# Redesigning a Minibinder Against the C-Terminal Face of a Response Regulator

The target is a response regulator transcription factor from Thomasclavelia, a member of a family that lets bacteria turn signals into changes in gene expression. The binder covers a surface near the target's C-terminus. One edge is a strand, Lys189 to Phe192, running into a loop at Pro193. Beside it lies helical surface from His212 to Ser228, where greasy residues (Leu216, Phe219, Leu223, Trp227) sit among charged ones (Arg220, Lys226). Met230 closes the far end.

Every structure and every verdict here was computed; nothing was measured at the bench.

Target sequence: MIVIIDDEYNYAKILKNELKKFYKNEEIAILLKFDEEYINNNDVDVIFLDIELGDKNGIDLASEYRRRENNEVEIIFISAHDNFEHHAHVAYPLYFIRKHYLKEDLATCLFLLEERRKRKEMPFMLSGKVIRLVDVIYIESIRNNVFYYFKDDSVIKRRAKISNVESELKNFDFVRCHQSFIVNMVYVKEYFPFKNIILKNNKEIPATQTYHEKILDSFRDYLSKKWSKM

The starting design is an 87-residue minibinder with three helices and one short strand. Its strand pairs with the target's edge strand through Leu41, while helices 2 and 3 lie over the target's helical surface. Phe50, Leu69 and Phe76 supply much of the greasy contact, and Asp47 and Asp81 form salt bridges with the target's Lys226 and Arg220.

Starting design: MSSREELERELRRRIERFFRRQARRGKDDGDGDDSDPPFSLHVDDVDELFRSIRAIRRKFSDIDDEDFLELARRLFEEYLDRYLRRR

Folding the sequences together gives this model.
């Protein structure tokens, strides 16, 4: 659920209409004030928050809310001023939208928001734990086990065949690049055909000729998805 | 020249420059002999390309967003297929 918090209803309605062009089936609510009870009692994952909320500062309200609730809600600030207040970073906002440049700033904002939501929409059960697939960098098969390597350097071991793991991940941005390796396209920095894939953390993953066609198809699909969300 | 023709020219120029950069990086990472990989793909350069294309979308506000995105997608896939040498 998306919430717009702005005491100027006419502007909030304009923003809601722009958001509906991209989120046709999503519930979007307008609040005239920062109502924490409403936010907590609904499944709110995105807040568009006016900095000038009557006589209150939206940055202060968001910062206070984050400290008390320790939540993962995405916050986007909206301002009639072009200046960004230095202390806004303590609220960990996703982005900052200038009211006078709504279409320009919203386009960048929605791209970033879709990247974040895609990560949240990939819950996965792994060895009795719920994990986010976006946090998996690559998967290695050793004997009868597969090892899931996470961006925080943690590792989860699972007894499985890599071919079954590949099948489970076919609808996600993962590709098998070697008899013993599957990589997450989100973390791919560079592909050298018939040699290796370089990850964004500079880890080198072997890539063999057998999987070259799969890797190229995965690049095409991954890039096309990024393209269609512009 | 129509706005659509000008847009197509701008899109082709930016996409073509992106793939020329990919080809240069492939050569720079290898010695240029036949045993080196024929190319490389740098994902960070894709993000730069997308930002560049988004910037020119504002210059062509008279073109429908759907038509813009379809043209850009078609052109990108055309050059990608050529670059991958699978046509």
């Amino acid at each position: 659920m998306i919430v717009i918090i702005d005491d100027e209803y006419n502007y909030a309605k304009i923003l809601k209409n722009e958001l509906k062009k991209f989120y046709k089936n999503e519930e979007i609510a307008i609040l005239l004030k920062f109502d924490e009870e409403y936010i907590n009692n609904n499944d709110v994952d995105v807040i568009f928050l006016d900095i000038e909320l009557g006589d209150k500062n939206g940055i202060d309200l968001a910062s206070e809310y984050r400290r008390r609730e320790n939540n993962e809600v995405e916050i986007i600030f909206i301002s009639a001023h072009d200046n960004f207040e230095h202390h806004a970073h303590v609220a960990y906002p996703l982005y900052f939208i200038r009211k006078h440049y709504l279409k320009e700033d919203l386009a960048t904002c929605l791209f970033l928001l879709e990247e974040r939501r895609k990560r949240k929409e990939m819950p996965f059960m792994l060895s009795g734990k719920v994990i986010r697939l976006v946090d998996v960098i690559y998967i290695e098969s050793i004997r009868n086990n597969v090892f899931y390597y996470f961006k925080d350097d943690s590792v989860i071991k699972r007894r499985a065949k890599i071919s079954n793991v590949e099948s489970e991940l076919k609808n996600f941005d993962f590709v098998r690049c070697h008899q013993s390796f599957i990589v997450n396209m989100v973390y791919v920095k560079e592909y050298f055909p018939f040699k290796n894939i370089i990850l964004k953390n500079n880890k080198e993953i072997p890539a063999t000729q057998t999987y070259h066609e799969k890797i190229l198809d995965s690049f095409r699909d991954y890039l096309s998805k990024k393209w269609s969300k512009m | 020249m129509s706005s659509r023709e000008e847009l197509e020219r701008e899109l082709r120029r930016r996409i073509e420059r992106f793939f020329r950069r990919q080809a240069r990086r492939g050569k720079d990472d290898g010695d240029g002999d036949d045993s080196d990989p024929p190319f490389s793909l740098h994902v960070d350069d894709v993000d730069e390309l997308f930002r560049s294309i988004r910037a020119i979308r504002r210059k062509f506000s008279d073109i429908d967003d759907e038509d813009f995105l379809e043209l850009a997608r078609r052109l990108f896939e055309e050059y990608l297929d050529r670059y991958l040498r699978r046509r």

Each trial below was built on the template, meaning the best design so far, and judged against it.

**Trial 1.** Methionine replaced Arg54 on helix 2, and proline replaced Arg86 in the C-terminal tail. Predicted binding was essentially unchanged, so the template stayed as it was. Arg54 had only grazed the target's Met230, whereas Met54 packed against it, a sensible match of two greasy side chains. Residue 86 had no steady target contact before or after. The pose also shifted, costing Phe39 its packing on the target's Pro193, so the local gain may have been offset elsewhere.

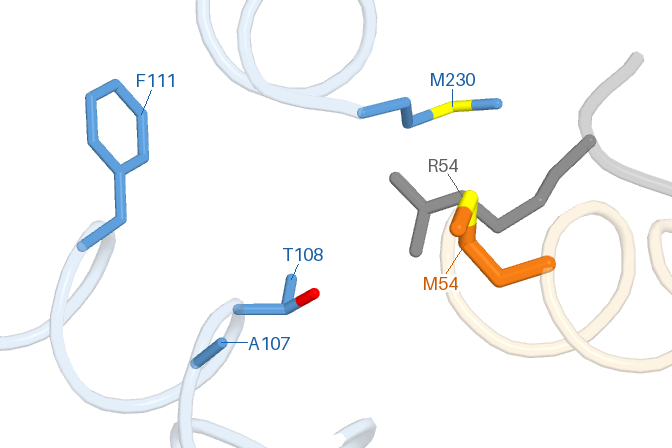
Methionine in place of Arg54, drawn with the target's Ala107, Thr108, Phe111 and Met230; the old side chain is gray, the new one orange and the target blue. Each close-up shows one of several predicted models, with close polar atoms joined by dashes; the discussion ignores those that don't recur across predictions.

**Trial 2.** Three substitutions came together: glutamate for Pro37 in the loop before the strand, glutamate for Leu41 on the strand, and arginine for Leu69 on helix 3. The combination is predicted to be damaging, and the template was kept. Pro37 had packed on the target's Phe192 and Pro193, Leu41 on Phe219, and Leu69 on Met230. The model could not place the variant reliably, so its new contacts are unknown. A likely reason is that all three changes put charge where the target offers greasy surface, but the trial cannot separate them.

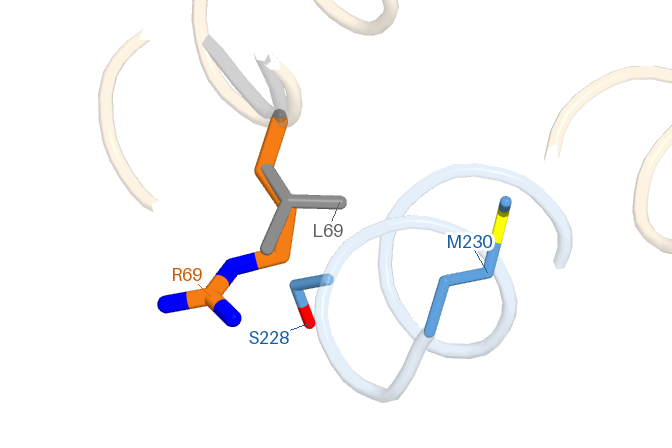
Arginine in place of Leu69, laid onto the earlier pose near the target's Ser228 and Met230.

**Trial 3.** Isoleucine replaced Pro38 in the loop, valine replaced Leu41 on the strand, and phenylalanine replaced Ala72 on helix 3. The modelled interface deteriorated, and the substitutions were dropped. Before the change, Pro38 packed on the target's Pro193, Leu41 on Phe219 and Ala72 on Trp227. No trustworthy arrangement emerged for the variant. All three replacements are greasy, so polarity is not the problem; size may be, since valine is smaller than leucine and phenylalanine far larger than alanine.

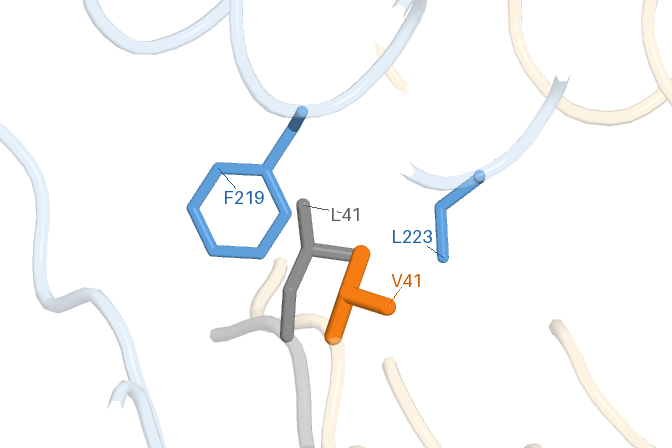
Valine in place of Leu41, laid onto the earlier pose near the target's Phe219 and Leu223.

**Trial 4.** Tyrosine took the place of Leu41 on the strand, and phenylalanine the place of Leu69 on helix 3. Together they are predicted to destabilize the complex, and the template did not change. Leu41 had paired backbone to backbone with the target's Tyr191 while its side chain met Phe219; Leu69 had packed on Met230, with its backbone hydrogen-bonded to Trp227. The variant's own pose was too uncertain to read. Both newcomers are bulkier than leucine, so crowding is a plausible cause, though either could be responsible.

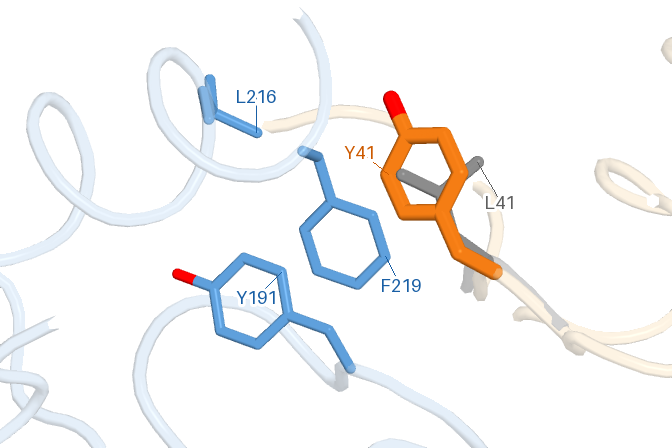
Tyrosine in place of Leu41, laid onto the earlier pose near the target's Tyr191, Leu216 and Phe219.

**Trial 5.** Leucine replaced Phe39, at the end of the loop, and aspartate replaced its neighbor Leu41. Predicted binding was reduced, and neither substitution was carried forward. Phe39 had packed on the target's Pro193 and Leu41 on Phe219. Once more the model gave no dependable pose. Aspartate brings a negative charge to a greasy contact, which probably hurt, but the loss of the aromatic ring at position 39 may have contributed.

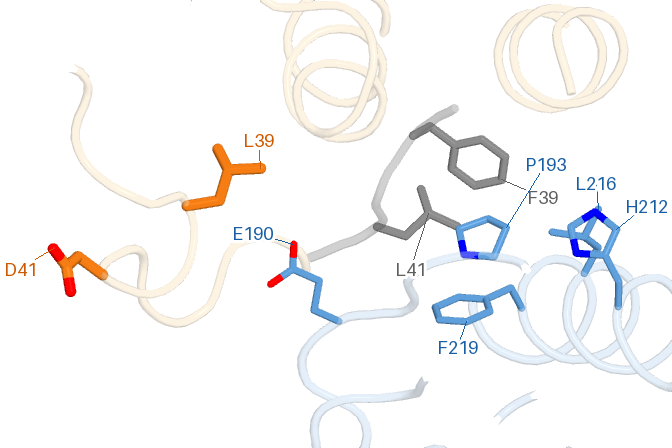
Leucine in place of Phe39 and aspartate in place of Leu41, laid onto the earlier pose near the target's Glu190, Pro193, His212, Leu216 and Phe219.

**Trial 6.** A single substitution was made, tyrosine in place of Arg85, just beyond helix 3. It is predicted to be advantageous, and it entered the template. Arg85 had no steady target contact, and Tyr85 made only a faint one, with the target's Glu213. The larger changes came from a shifted pose: Val46 and Asp47 reached Tyr222, and Glu77 formed a salt bridge with Arg220, while Asp81 lost its own to the same arginine. The contacts do not clearly explain the gain.

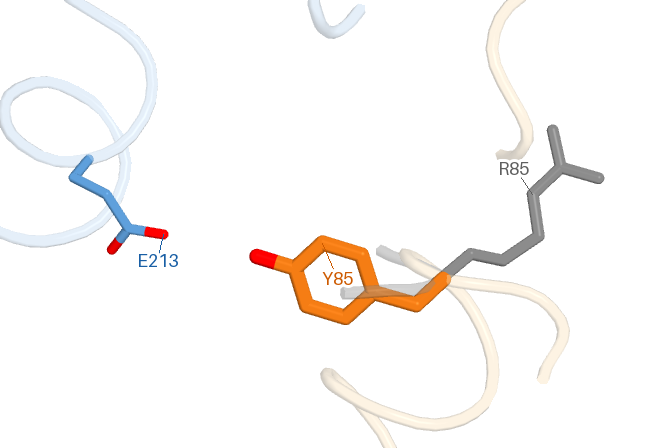
Tyrosine in place of Arg85, with the target's Glu213.

**Trial 7.** Lysine replaced Arg54 on helix 2, and leucine replaced Phe76 on helix 3. Predicted binding was greatly reduced, and the template stood. In the template, Arg54 packed on the target's Met230, and Phe76 on Leu223 and Trp227. The variant could not be placed with confidence. Lysine keeps arginine's charge, whereas leucine gives up an aromatic ring facing a tryptophan. That makes position 76 the likelier culprit, though the trial does not prove it.

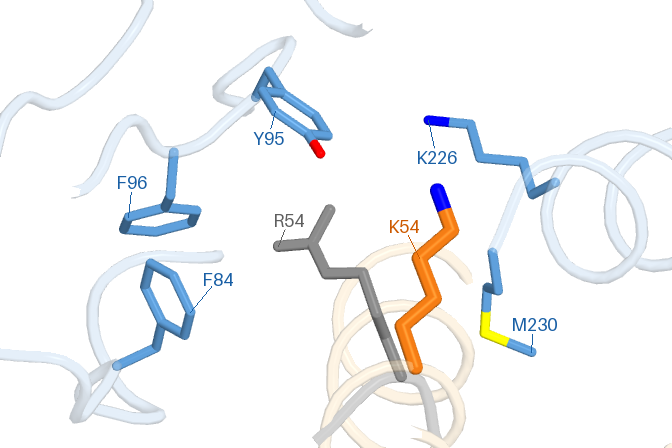
Lysine in place of Arg54, laid onto the earlier pose near the target's Phe84, Tyr95, Phe96, Lys226 and Met230.

**Trial 8.** Methionine replaced Phe50 on helix 2, while on helix 3 isoleucine replaced Leu69 and phenylalanine replaced Leu80. The modelled interface improved, and all three became part of the template. Met50 kept the packing on the target's Lys226 and Trp227 but not on Met230, which Ile69 now met instead. Leu80 had only brushed Leu216 and Arg220; Phe80 packed firmly on both and on Phe219. The shifted pose also gave Arg25 a salt bridge with Glu190. The larger aromatic at position 80 may have helped, but the credit is shared.

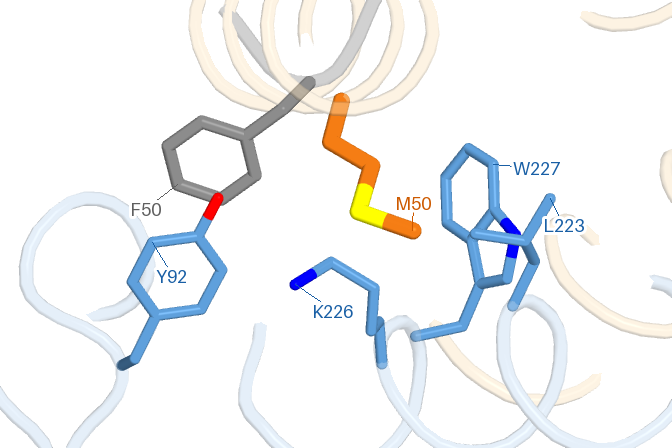
Methionine in place of Phe50, with the target's Tyr92, Leu223, Lys226 and Trp227.

**Trial 9.** Methionine was tried in place of Phe80, alone. It is predicted to be severely damaging, and phenylalanine stayed. Met80 still packed on the target's Phe219 and Arg220 but lost Leu216. Nearby, Glu77 lost its salt bridge with Arg220 and its packing on Ser224, and Phe68 came away from Met230. A new salt bridge between Asp29 and Lys195 did not compensate. With nothing else altered, the result suggests that the aromatic ring matters here beyond simply being greasy.

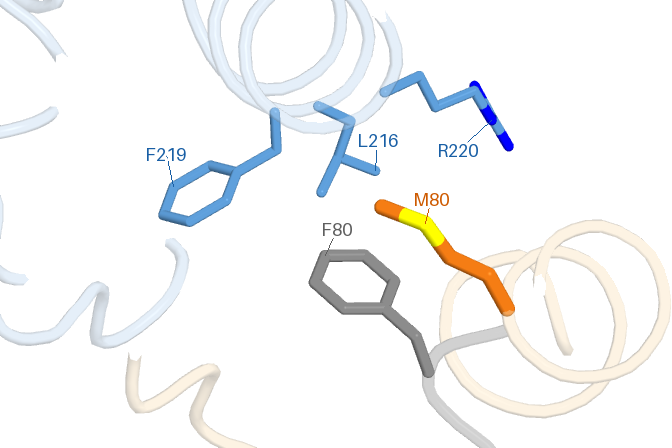
Methionine in place of Phe80, with the target's Leu216, Phe219 and Arg220.

**Trial 10.** Asparagine replaced Arg58 on helix 2, and isoleucine replaced Leu84 near the end of helix 3. The pair is predicted to be tolerated, with no real change in rank, and the template was left alone. Residue 58 had no steady target contact with either side chain. Ile84 packed on the target's Leu216 just as Leu84 had, as expected for two greasy side chains of equal size. A few contacts were lost elsewhere, including that of Phe80 with Leu216.

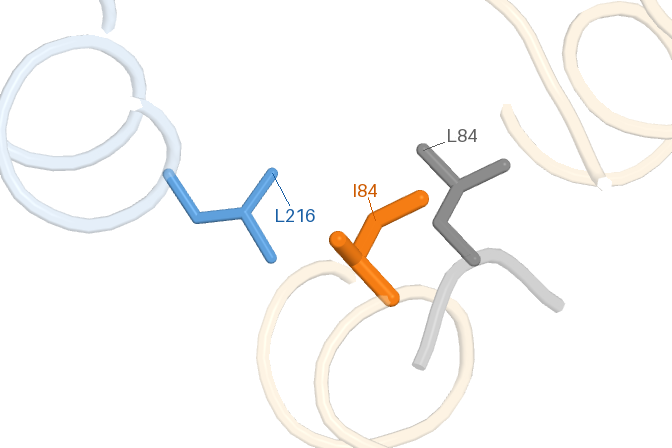
Isoleucine in place of Leu84, with the target's Leu216.

**Trial 11.** Asparagine replaced Phe39 in the loop, while on helix 2 valine replaced Leu49 and histidine replaced Arg54. The set is predicted to destabilize the complex strongly, and none of it was kept. Phe39 had packed on the target's Pro193, His212 and Leu216; Asn39 made only faint contacts, and the neighboring Pro37 and Pro38 lost theirs with Phe192, Pro193 and Phe194. Val49 also had a weaker hold on Trp227 than leucine, while residue 54 merely grazed Met230 either way. Small, polar asparagine is probably a poor stand-in for a greasy ring, though Val49 may share the blame.

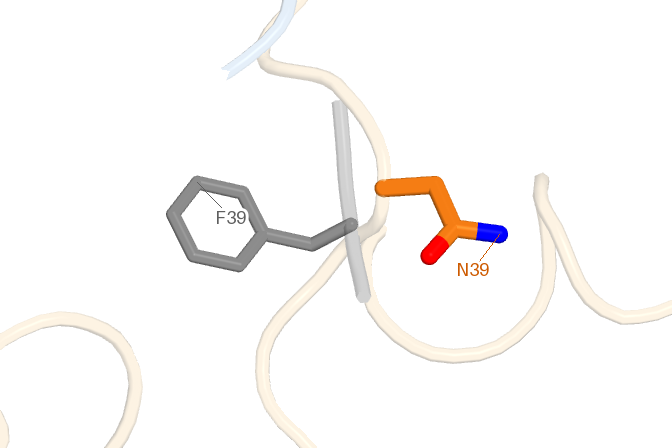
Asparagine in place of Phe39, with no target residue close enough to be drawn.

**Trial 12.** Arginine replaced Val43 at the start of helix 2, glutamine replaced Arg57 further along it, and tyrosine replaced Leu84 on helix 3. Predicted binding fell sharply, and the template was retained. Val43 had packed on the target's Lys189 and paired with it backbone to backbone, Leu84 had packed on Leu216, and Arg57 had no steady contact. The variant's pose was unreliable. Arginine beside Lys189 sets like charges together, one probable cause, but the bulkier Tyr84 cannot be excluded.

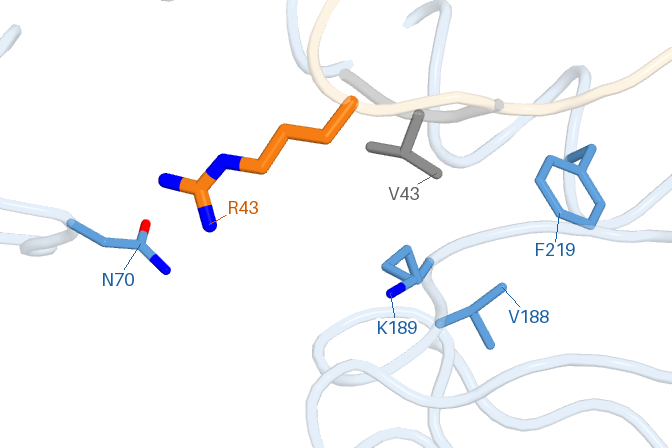
Arginine in place of Val43, laid onto the earlier pose near the target's Asn70, Val188, Lys189 and Phe219.

**Trial 13.** Two helix 3 residues changed: leucine replaced Glu77, and methionine replaced Leu84. Together they are predicted to be advantageous, and both joined the template. Glu77 had formed a salt bridge with the target's Arg220 and a hydrogen bond to Ser224. Leu77 gave up both yet still packed on the same two residues, and Arg73 picked up a hydrogen bond to Ser224. Met84 stayed on Leu216. Greasy packing may serve better than charge at position 77, but the pair was never split.

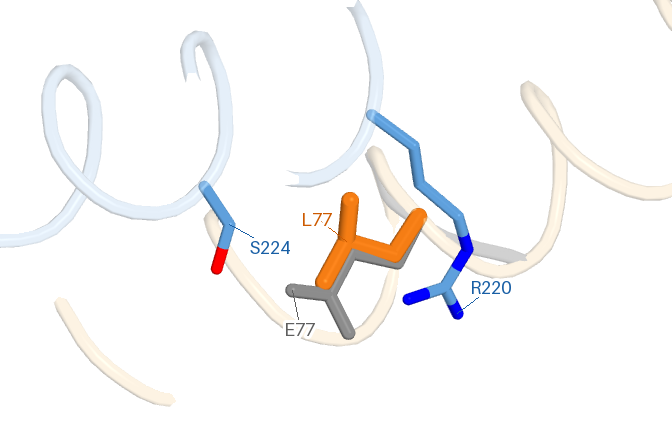
Leucine in place of Glu77, with the target's Arg220 and Ser224.

**Trial 14.** Lysine replaced Met50 on helix 2, the only change. It is predicted to be damaging, and methionine kept its place. Lys50 still packed on the target's Lys226 and Trp227, and its side chain gained a hydrogen bond to the backbone of Lys226. It lost Met230, however, and Ile69 lost Ser228. The likely cost is a positive charge placed beside another lysine and among greasy neighbors.

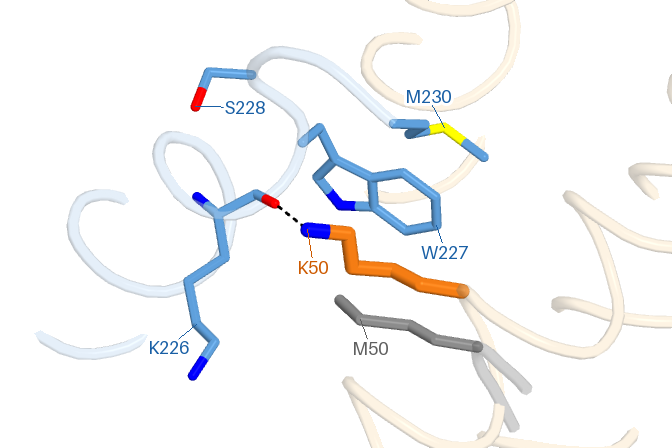
Lysine in place of Met50, with the target's Lys226, Trp227, Ser228 and Met230.

**Trial 15.** Proline replaced Val43 and alanine replaced Met50, both on helix 2, and glycine replaced Phe76 on helix 3. The modelled interface deteriorated badly, and the template was unaffected. Pro43 lost the backbone pairing with the target's Lys189, though it packed on Phe219 and Tyr222. Ala50 lost Lys226, and Gly76 scarcely reached Leu223 and Trp227. Ile15 and Phe19 on helix 1 moved onto those last two residues without rescuing the design. Lost greasy bulk is a reasonable explanation, shared among the three.

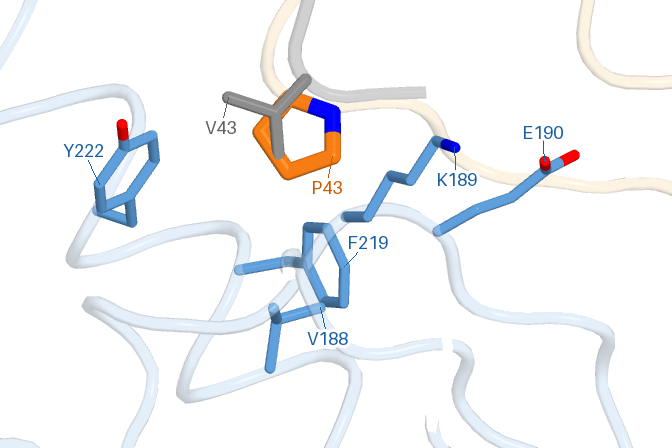
Proline in place of Val43, with the target's Val188, Lys189, Glu190, Phe219 and Tyr222.

**Trial 16.** Glutamine replaced Arg20 on helix 1, leucine replaced Asp45 on helix 2, and arginine replaced Glu66 on helix 3. The modelled interface neither improved nor worsened appreciably, and the template carried on unchanged. None of the three positions had a steady target contact before or after, which probably explains the small effect even though charges were removed or reversed. Elsewhere, Val43 gained packing on the target's Phe219, and Asp81 lost its packing on Arg220.

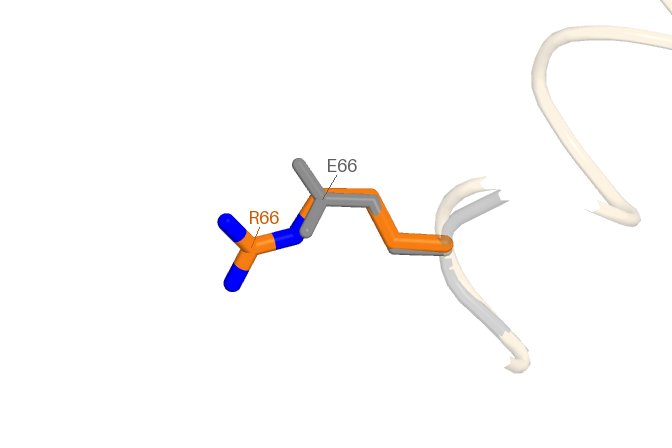
Arginine in place of Glu66, with no target residue close enough to be drawn.

**Trial 17.** Asparagine replaced both Met50 on helix 2 and Glu66 on helix 3. The double change is predicted to be highly damaging, and it was not adopted. Asn50 kept only the target's Trp227, losing Lys226 and Met230, while Asn66 gained packing on Tyr95. Ile69 lost Ser228 and Met230, and Arg73 lost its hydrogen bond to Ser224. A short, polar side chain at position 50 seems the likelier weakness, but position 66 changed too.

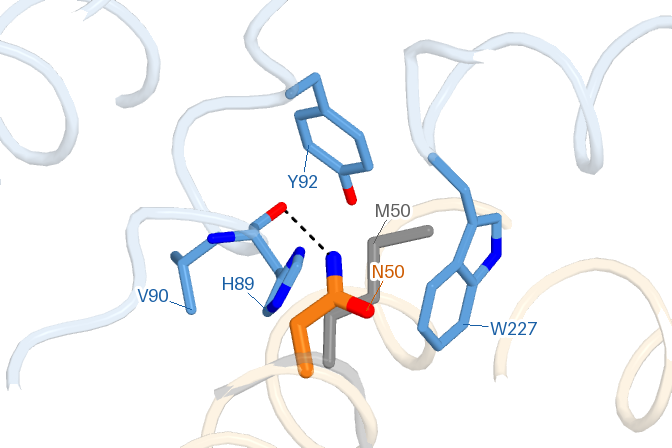
Asparagine in place of Met50, with the target's His89, Val90, Tyr92 and Trp227.

The best design overall is therefore the template that emerged from trial 13. It differs from the start by Met50, Ile69, Leu77, Phe80, Met84 and Tyr85, and its predicted binding is far better than that of the starting design.

Final design: MSSREELERELRRRIERFFRRQARRGKDDGDGDDSDPPFSLHVDDVDELMRSIRAIRRKFSDIDDEDFIELARRLFLEYFDRYMYRR

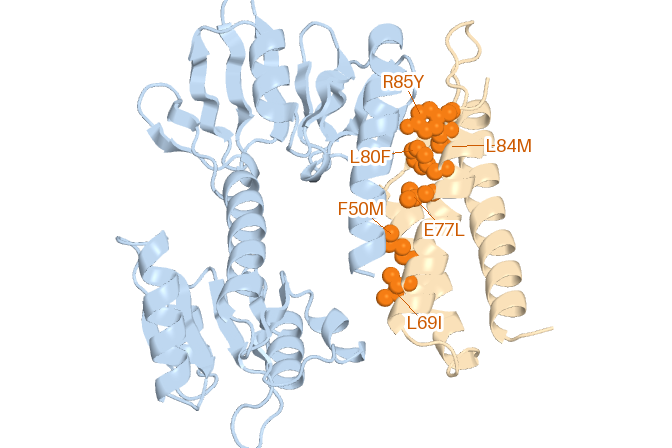
The whole final complex, with the target pale blue, the binder pale orange and the side chains that differ from the start shown as orange spheres.

**What this target wants from a binder**

The predictions favor a greasy interface with a few well-placed charges. At the target's edge strand, they favor leucine at position 41, paired with Tyr191 and resting on Phe219; valine, tyrosine, glutamate and aspartate all appeared in weaker designs, though always alongside other changes. Phenylalanine at 39 and valine at 43 look worth keeping on similar, equally shared evidence.

Over the helical surface, position 80 gives the clearest lesson: phenylalanine is favored over methionine against Leu216, Phe219 and Arg220. Position 50 suits methionine, and lysine alone was predicted to weaken binding there. Phenylalanine at 76 appears valuable against Leu223 and Trp227, while position 84 accepts leucine, isoleucine or methionine against Leu216. Isoleucine at 69 and leucine at 77 came in with improved designs, but neither was tested alone. Tyrosine at 85 was, and it helped for reasons the contacts leave open.

Asp47 and Asp81 offer negative charge to the target's Lys226 and Arg220; neither was varied, so their worth is untested. The main things to avoid are new charge on the greasy patches, positive charge beside Lys189 or Lys226, and small or polar side chains where bulk fills the interface. Positions without steady target contact, such as 20, 45 and 58, appear freer to change.